Interviewer: The target is nucleoside-diphosphate kinase from Digenea.

Target sequence: MKFNICFVLGGPGAGKGTVCQQIVKEYGFVHLSAGELLRQARDSPGSEFASEIQEHMKNGTIVPAEITCGLLYQAMRKNSENANCTNFLVDGFPRNDENRLCWEKDLGPHTILKNVIVLDCPDDVSFDLLLYH

Starting binder: DSDFLRSIINYGLEGSGYTTIIFYEQKTKKFFSVTFDENGKLVKITAKNERLRKRAERIVKKLQ

Folding the sequences together gives this model.
Amino acid sequence: MKFNICFVLGGPGAGKGTVCQQIVKEYGFVHLSAGELLRQARDSPGSEFASEIQEHMKNGTIVPAEITCGLLYQAMRKNSENANCTNFLVDGFPRNDENRLCWEKDLGPHTILKNVIVLDCPDDVSFDLLLYH
Amino acid sequence: DSDFLRSIINYGLEGSGYTTIIFYEQKTKKFFSVTFDENGKLVKITAKNERLRKRAERIVKKLQ
């Protein structure tokens, strides 16, 4: 079985959570926030990744994409098993091409990308930063 | 700087053959979208009014 994925792209602007909540309510997606999953894993006693995540967040360095992909997949499987959910709105990941390549490698066999949502795209040349990265 | 969004579009096309990019305009709380085929060719624009359609057209023009 493959999960249907919608990526949410855009900066950490105001209203991102509100828009995601509206989409989840209207279309029946399960919302997965990469940042929230990382914080939950960071704060889970006995988690084998908790120390590594804590160290990266403390130092302001990037958590390896493989950890984030693993947390996302674990959350998808859990939601599928517990609530028959197969449609996921993923926000906060991918953020760059390295993230996309990791997703394609690790989650590509288990997922189908259906849509991409781009939040608050500006009118000017900075569209190149959002559309053509 | 990478062509990150283009790489996401290409990834989606490999899996489904069509990729729809949905834009959210926060100030007006309106959506509009563009759909590309597996060759990266525009096949559809969905917009409620002419202003949003023109905005979508400007975005598509920059993809070329």

Designer: All structures and binding effects discussed here are computed predictions, not measurements.

Interviewer: What does Asp3→Gly/Arg55→Glu do to the starting binder, our first template?

Designer: It comes out behind in the prediction, with no reliable placement. In the template, Asp3 touches target Tyr132, while Arg55 hydrogen-bonds to the target's Cys121 backbone and forms a salt bridge with Asp123. Glutamate might repel that aspartate, though either edit could be responsible.

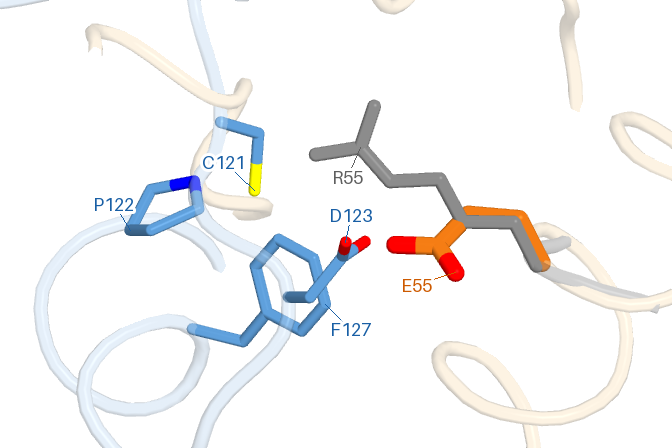
Arg55→Glu is overlaid on the template pose near target Cys121 and Asp123, with the old side chain gray, the new orange and target residues blue. Here and below, any dashes link polar atoms that lie close in one sampled model; the text counts only contacts that most of the models share.

Interviewer: And Ile8→Val/Ile21→Ser/Lys61→Tyr?

Designer: This scores below the template, and its placement is uncertain. Ile8 lies against target Phe7, Arg100 and Val116, and Ile21 against Val116; Lys61 has no lasting partner. Shrinking both isoleucines may leave that largely hydrophobic patch poorly covered.

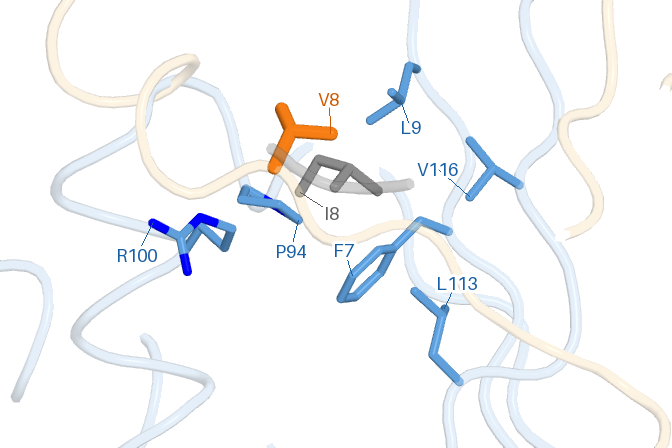
Ile8→Val is overlaid on the template pose near target Phe7, Arg100 and Val116.

Interviewer: What about Phe4→Asp/Lys61→Glu?

Designer: The prediction is about level. Phe4 rests against target Leu9 and Pro94 through Asp97, whereas Asp4 and Glu61 find no stable partner. The pose moves and binder Ile8 and Tyr11 lose interactions, so the contacts don't explain the tie.

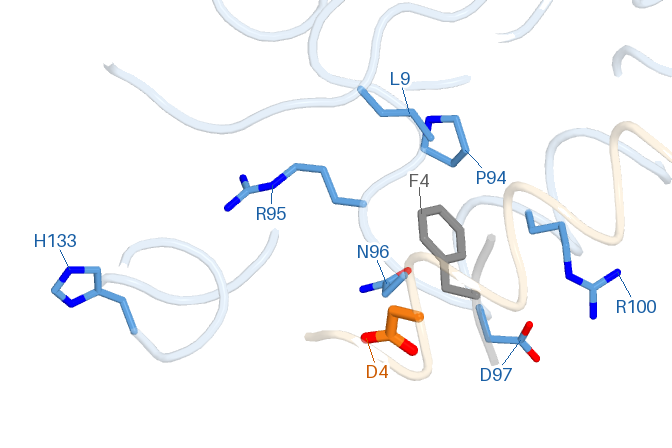
Phe4→Asp is shown near target Leu9 and Pro94 through Asp97.

Interviewer: Ile22→Val/Phe23→Asn?

Designer: It scores about the same, though without a dependable pose. In the template's first strand, Ile22 pairs through its backbone with target Val116 and Val118 and touches Ile117, while Phe23 covers Val118. Whether the replacements preserve this is unclear.

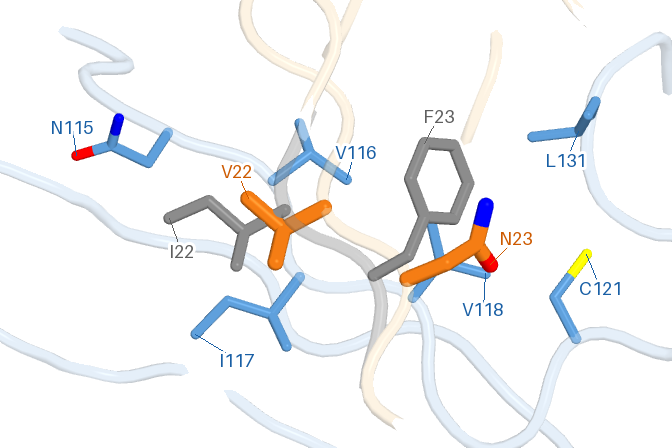
Ile22→Val/Phe23→Asn is overlaid on the template pose beside target Val116, Ile117 and Val118.

Interviewer: How does Ile21→Val/Leu63→Arg fare?

Designer: The predicted effect is roughly neutral. The shorter Val21 only grazes target Val116 and Val118, and position 63 has no regular partner before or after. The binder shifts, losing hydrogen bonds from Ser7 to target Arg100 and Tyr11 to target Trp103.

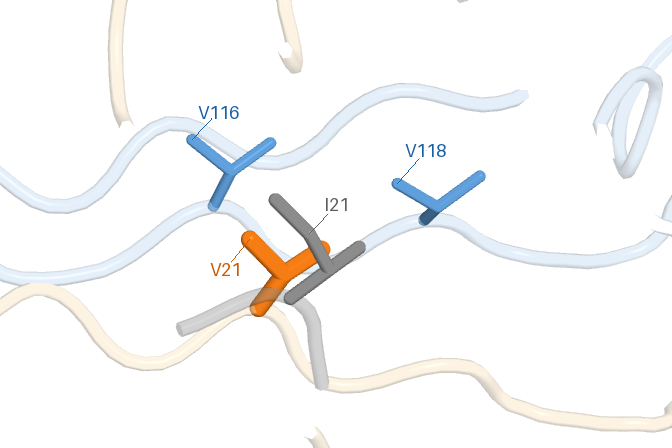
Ile21→Val is shown beside target Val116 and Val118.

Interviewer: And Phe4→Gly/Leu5→Phe?

Designer: Another approximate tie in the prediction. Gly4 gives up the phenylalanine's contacts, and in a shifted pose Phe5 meets target Val19 and Ile23. Binder Ser7 loses its hydrogen bonds, but binder Arg6 gains a salt bridge with target Glu26, perhaps compensating.

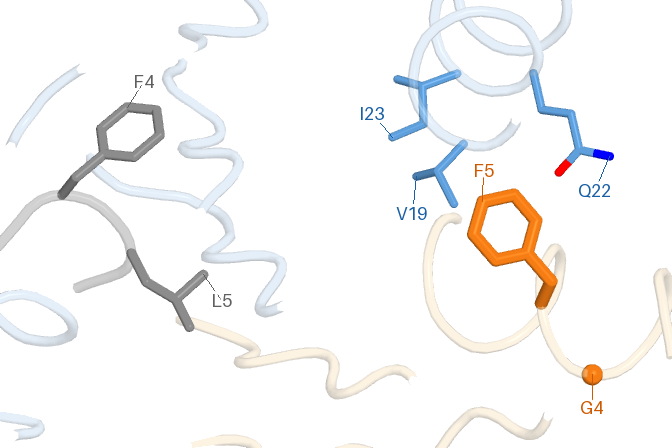
Phe4→Gly/Leu5→Phe is shown near target Val19 and Ile23, with the old binder overlaid on the new pose.

Interviewer: What happens with Arg6→Met/Leu63→Val?

Designer: The predicted effect is negative, and no trustworthy pose emerges. Arg6 only brushes target His133 and Leu63 has no consistent partner, so the contacts offer little explanation.

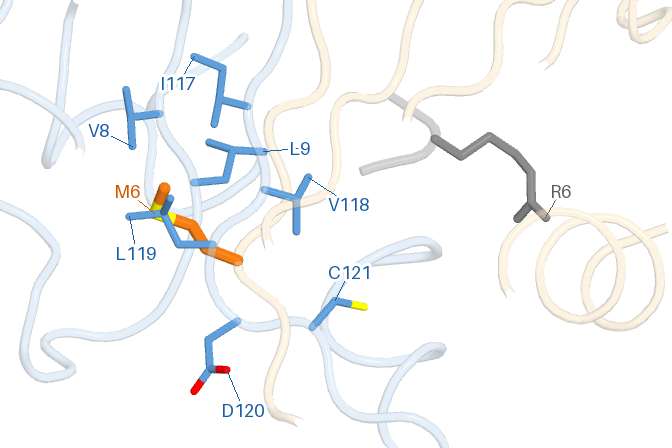
Arg6→Met is overlaid on the template pose near target Leu9 and Ile117 through Cys121.

Interviewer: Thr19→Leu?

Designer: That comes out far ahead in the prediction and becomes the template. Thr19, in the binder's first strand, has no stable contact, but leucine reaches target Leu113, Lys114 and Asn115. Its longer, nonpolar side chain probably buries surface beside the paired strands. Binder Glu14 also stops crowding the like-charged target Glu104.

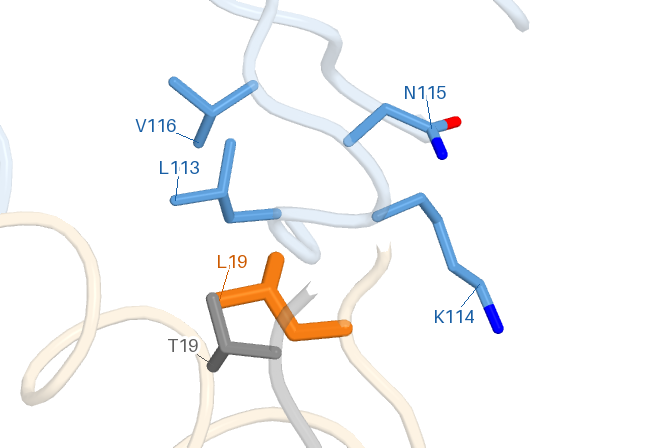
Thr19→Leu is shown beside target Leu113, Lys114 and Asn115.

Interviewer: How about Phe4→Trp/Tyr11→Met/Arg55→Ser?

Designer: It scores far below the new template. Trp4 keeps the phenylalanine's contacts, but Met11 lacks tyrosine's hydrogen bond to target Trp103, and Ser55 loses the Asp123 salt bridge. Binder Ser7's hydrogen bonds also vanish. These polar losses plausibly contribute, but no edit is isolated.

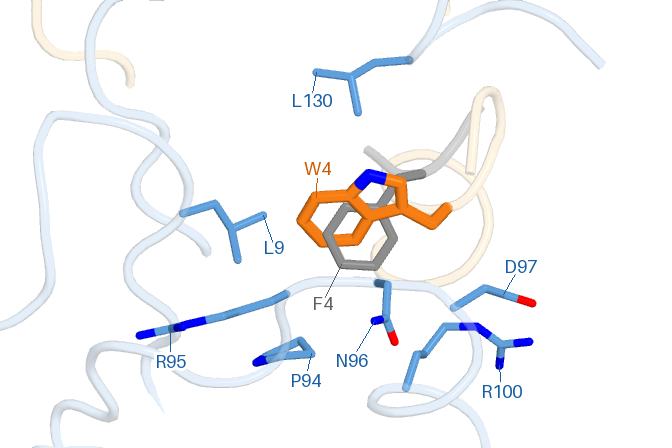
Phe4→Trp is shown near target Leu9 and Pro94 through Asp97.

Interviewer: And Phe4→Asp/Leu19→Met?

Designer: The predicted effect is strongly negative. Asp4 finds no partner, Met19 keeps only target Leu113, and the shifted binder loses Ser7's hydrogen bonds. Asp4 appears in an earlier tie, which casts suspicion on Met19, but that comparison uses a different template.

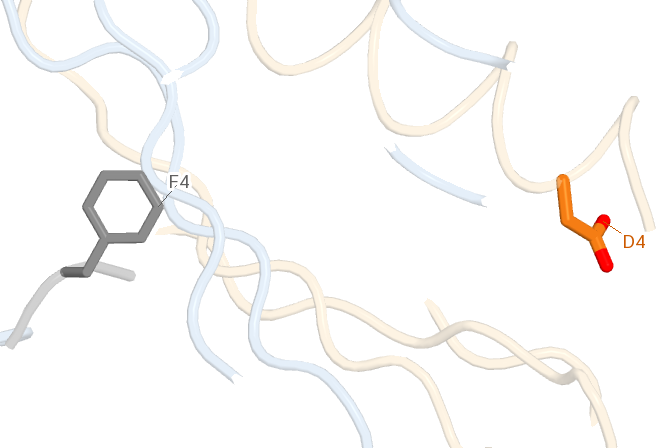
Phe4→Asp is shown with the old binder overlaid on the new pose and no target residue close enough to draw.

Interviewer: Phe4→Asn/Leu5→Tyr?

Designer: This is about even in the prediction. Asn4 retains only target Arg95, while Tyr5 keeps Val118, adds Leu9 and hydrogen-bonds to the target's Gly10 backbone. One position may make up for the other.

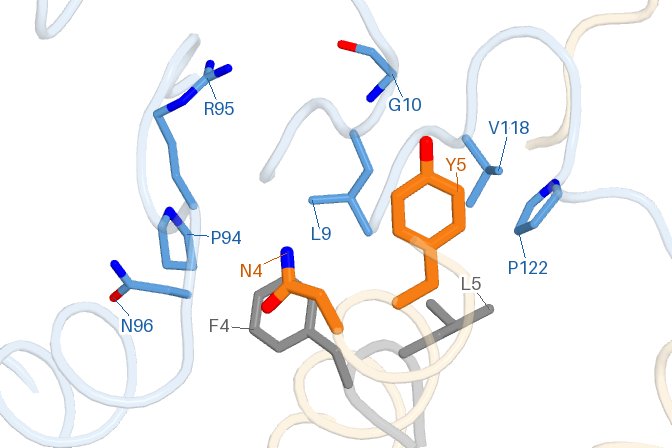
Phe4→Asn/Leu5→Tyr is shown near target Leu9, Gly10, Arg95 and Val118.

Interviewer: What does Tyr11→Lys/Ser16→Asn/Tyr24→Lys give?

Designer: The variant falls far behind in the prediction. Lys11 loses tyrosine's hold on target Trp103, Glu104 and Leu113; Lys24 keeps the backbone pairing but leaves target Val19. Position 16 remains peripheral, and the pose moves. Flexible, charged lysines seem poor substitutes for these rings, though their effects aren't separated.

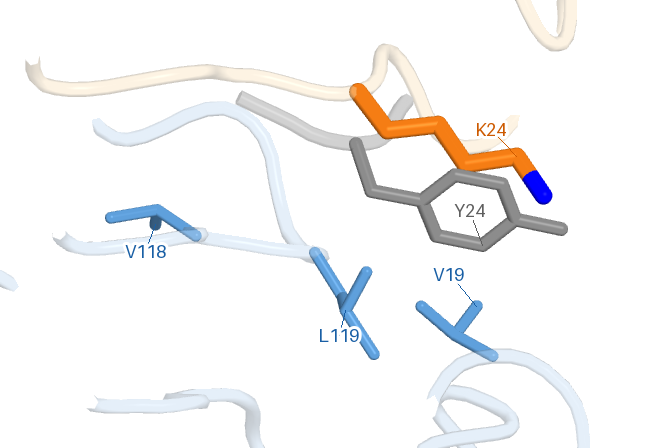
Tyr24→Lys is shown near target Val19, Val118 and Leu119.

Interviewer: And Phe4→Asp/Leu5→Ile/Leu19→Trp?

Designer: It scores far below the template. The binder shifts, Asp4 and Ile5 make no lasting contacts, and Trp19 trades target Leu113 through Asn115 for Val116. Tryptophan may be too bulky here, but the other edits could also matter.

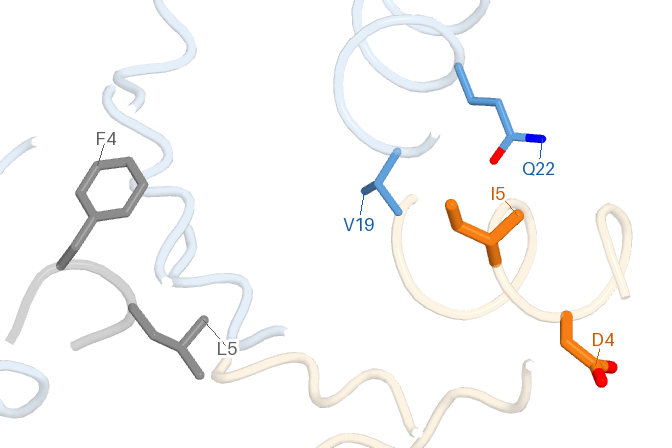
Phe4→Asp/Leu5→Ile is shown near target Val19 and Gln22, with the old binder overlaid on the new pose.

Interviewer: Ser2→Val/Gly15→Gln?

Designer: The predicted effect is positive, and both edits enter the template. Neither original residue has a regular partner. Val2 now touches target Phe127, while Gln15, in the first helix, meets target Ile112 and hydrogen-bonds to the backbone of Gly108, Thr111 and Leu113. A long amide suits exposed backbone groups, although the credit can't be divided.

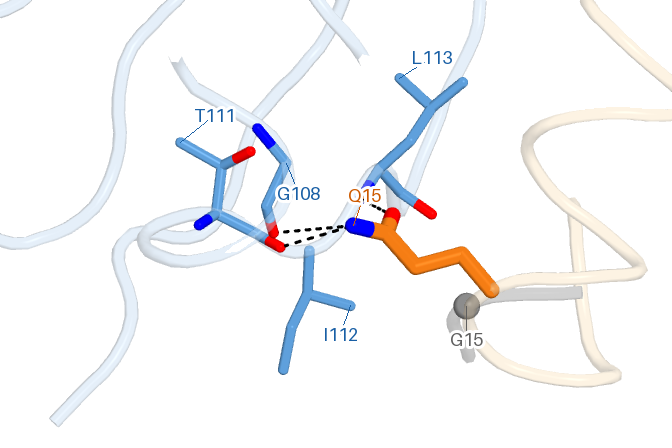
Gly15→Gln is shown beside target Gly108, Thr111, Ile112 and Leu113.

Interviewer: What about Ser7→Tyr/Lys62→Leu?

Designer: That comes out far behind in the prediction. Tyr7 still touches target Arg100 but loses serine's hydrogen bonds to it and Asp97, perhaps because its hydroxyl sits too far out. Leu62 also gives up lysine's contact with target Phe127.

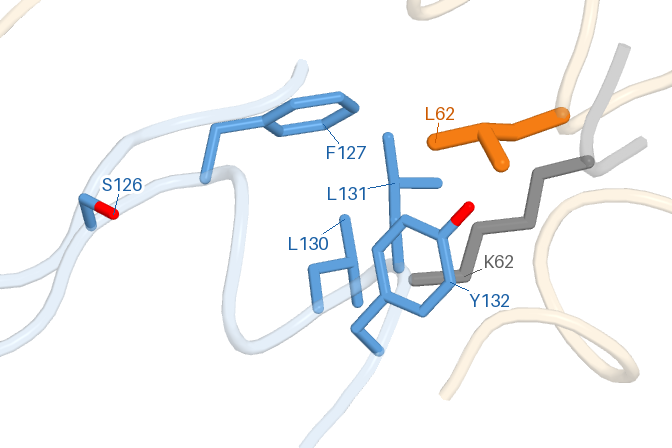
Lys62→Leu is shown near target Phe127, Leu130 and Leu131.

Interviewer: Asp1→Ser/Phe4→Leu?

Designer: This scores above the template and replaces it. Ser1 reaches target Asp128, which the original aspartate might repel. Leu4 keeps only target Arg95 and Asn96, but binder Ile8 gains target Leu9 and Pro94. The smaller residue may let the helix settle differently; either edit could help.

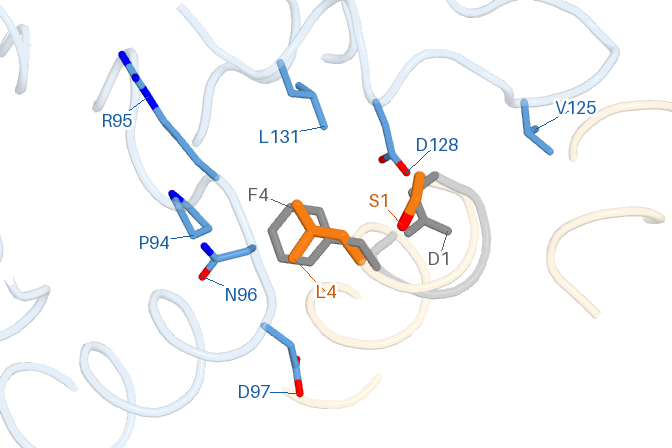
Asp1→Ser/Phe4→Leu is shown near target Arg95, Asn96 and Asp128.

Interviewer: And Ile8→Leu/Ile21→Val/Glu25→Asp?

Designer: It comes out ahead in the prediction, and all three edits are kept. Leu8 retains target Phe7, Leu9 and Pro94 and adds Arg100 and Val116. Val21 still meets target Val116, while Asp25 loses a faint contact with Asp120. Leucine's different branching may fill the patch better, though it isn't tested alone.

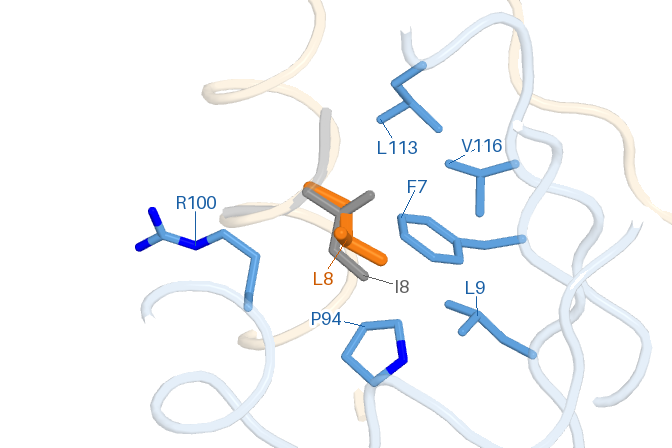
Ile8→Leu is shown among target Phe7, Leu9, Pro94, Arg100 and Val116.

Interviewer: Which design leads overall?

Designer: That last variant, which scores far above the start and has a confidently predicted interface. It carries Asp1→Ser/Ser2→Val/Phe4→Leu/Ile8→Leu/Gly15→Gln/Thr19→Leu/Ile21→Val/Glu25→Asp.

Final binder: SVDLLRSLINYGLEQSGYLTVIFYDQKTKKFFSVTFDENGKLVKITAKNERLRKRAERIVKKLQ

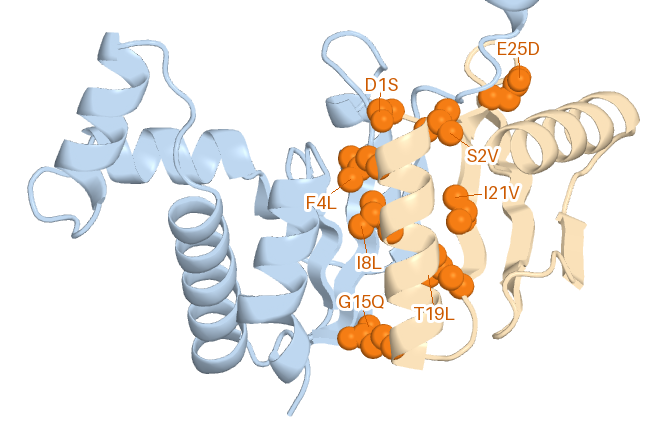
The final complex shows the target in pale blue, the binder in pale orange and side chains differing from the start as orange spheres.

Interviewer: So what does this target want from a binder?

Designer: The predictions favor a strand paired with target Val116 through Val118, carrying nonpolar side chains at binder positions 21 to 23 and Tyr24 against target Val19. Binder Leu19, beside target Leu113, is the only edit shown to help by itself.

On the first helix, they favor leucine at 8 for the patch around target Phe7, a small hydroxyl at 7 for Asp97 and Arg100, tyrosine at 11 against Trp103, and glutamine at 15 for exposed backbone. Position 4 is more forgiving, with leucine in the best design. On the second helix, binder Arg55 and Arg58 supply positive charge for target Asp123.

On the evidence of combined edits, the predictions argue against replacing Leu19 or Tyr11, putting a large ring at 7, shrinking both 8 and 21, or removing the positive charge at 55.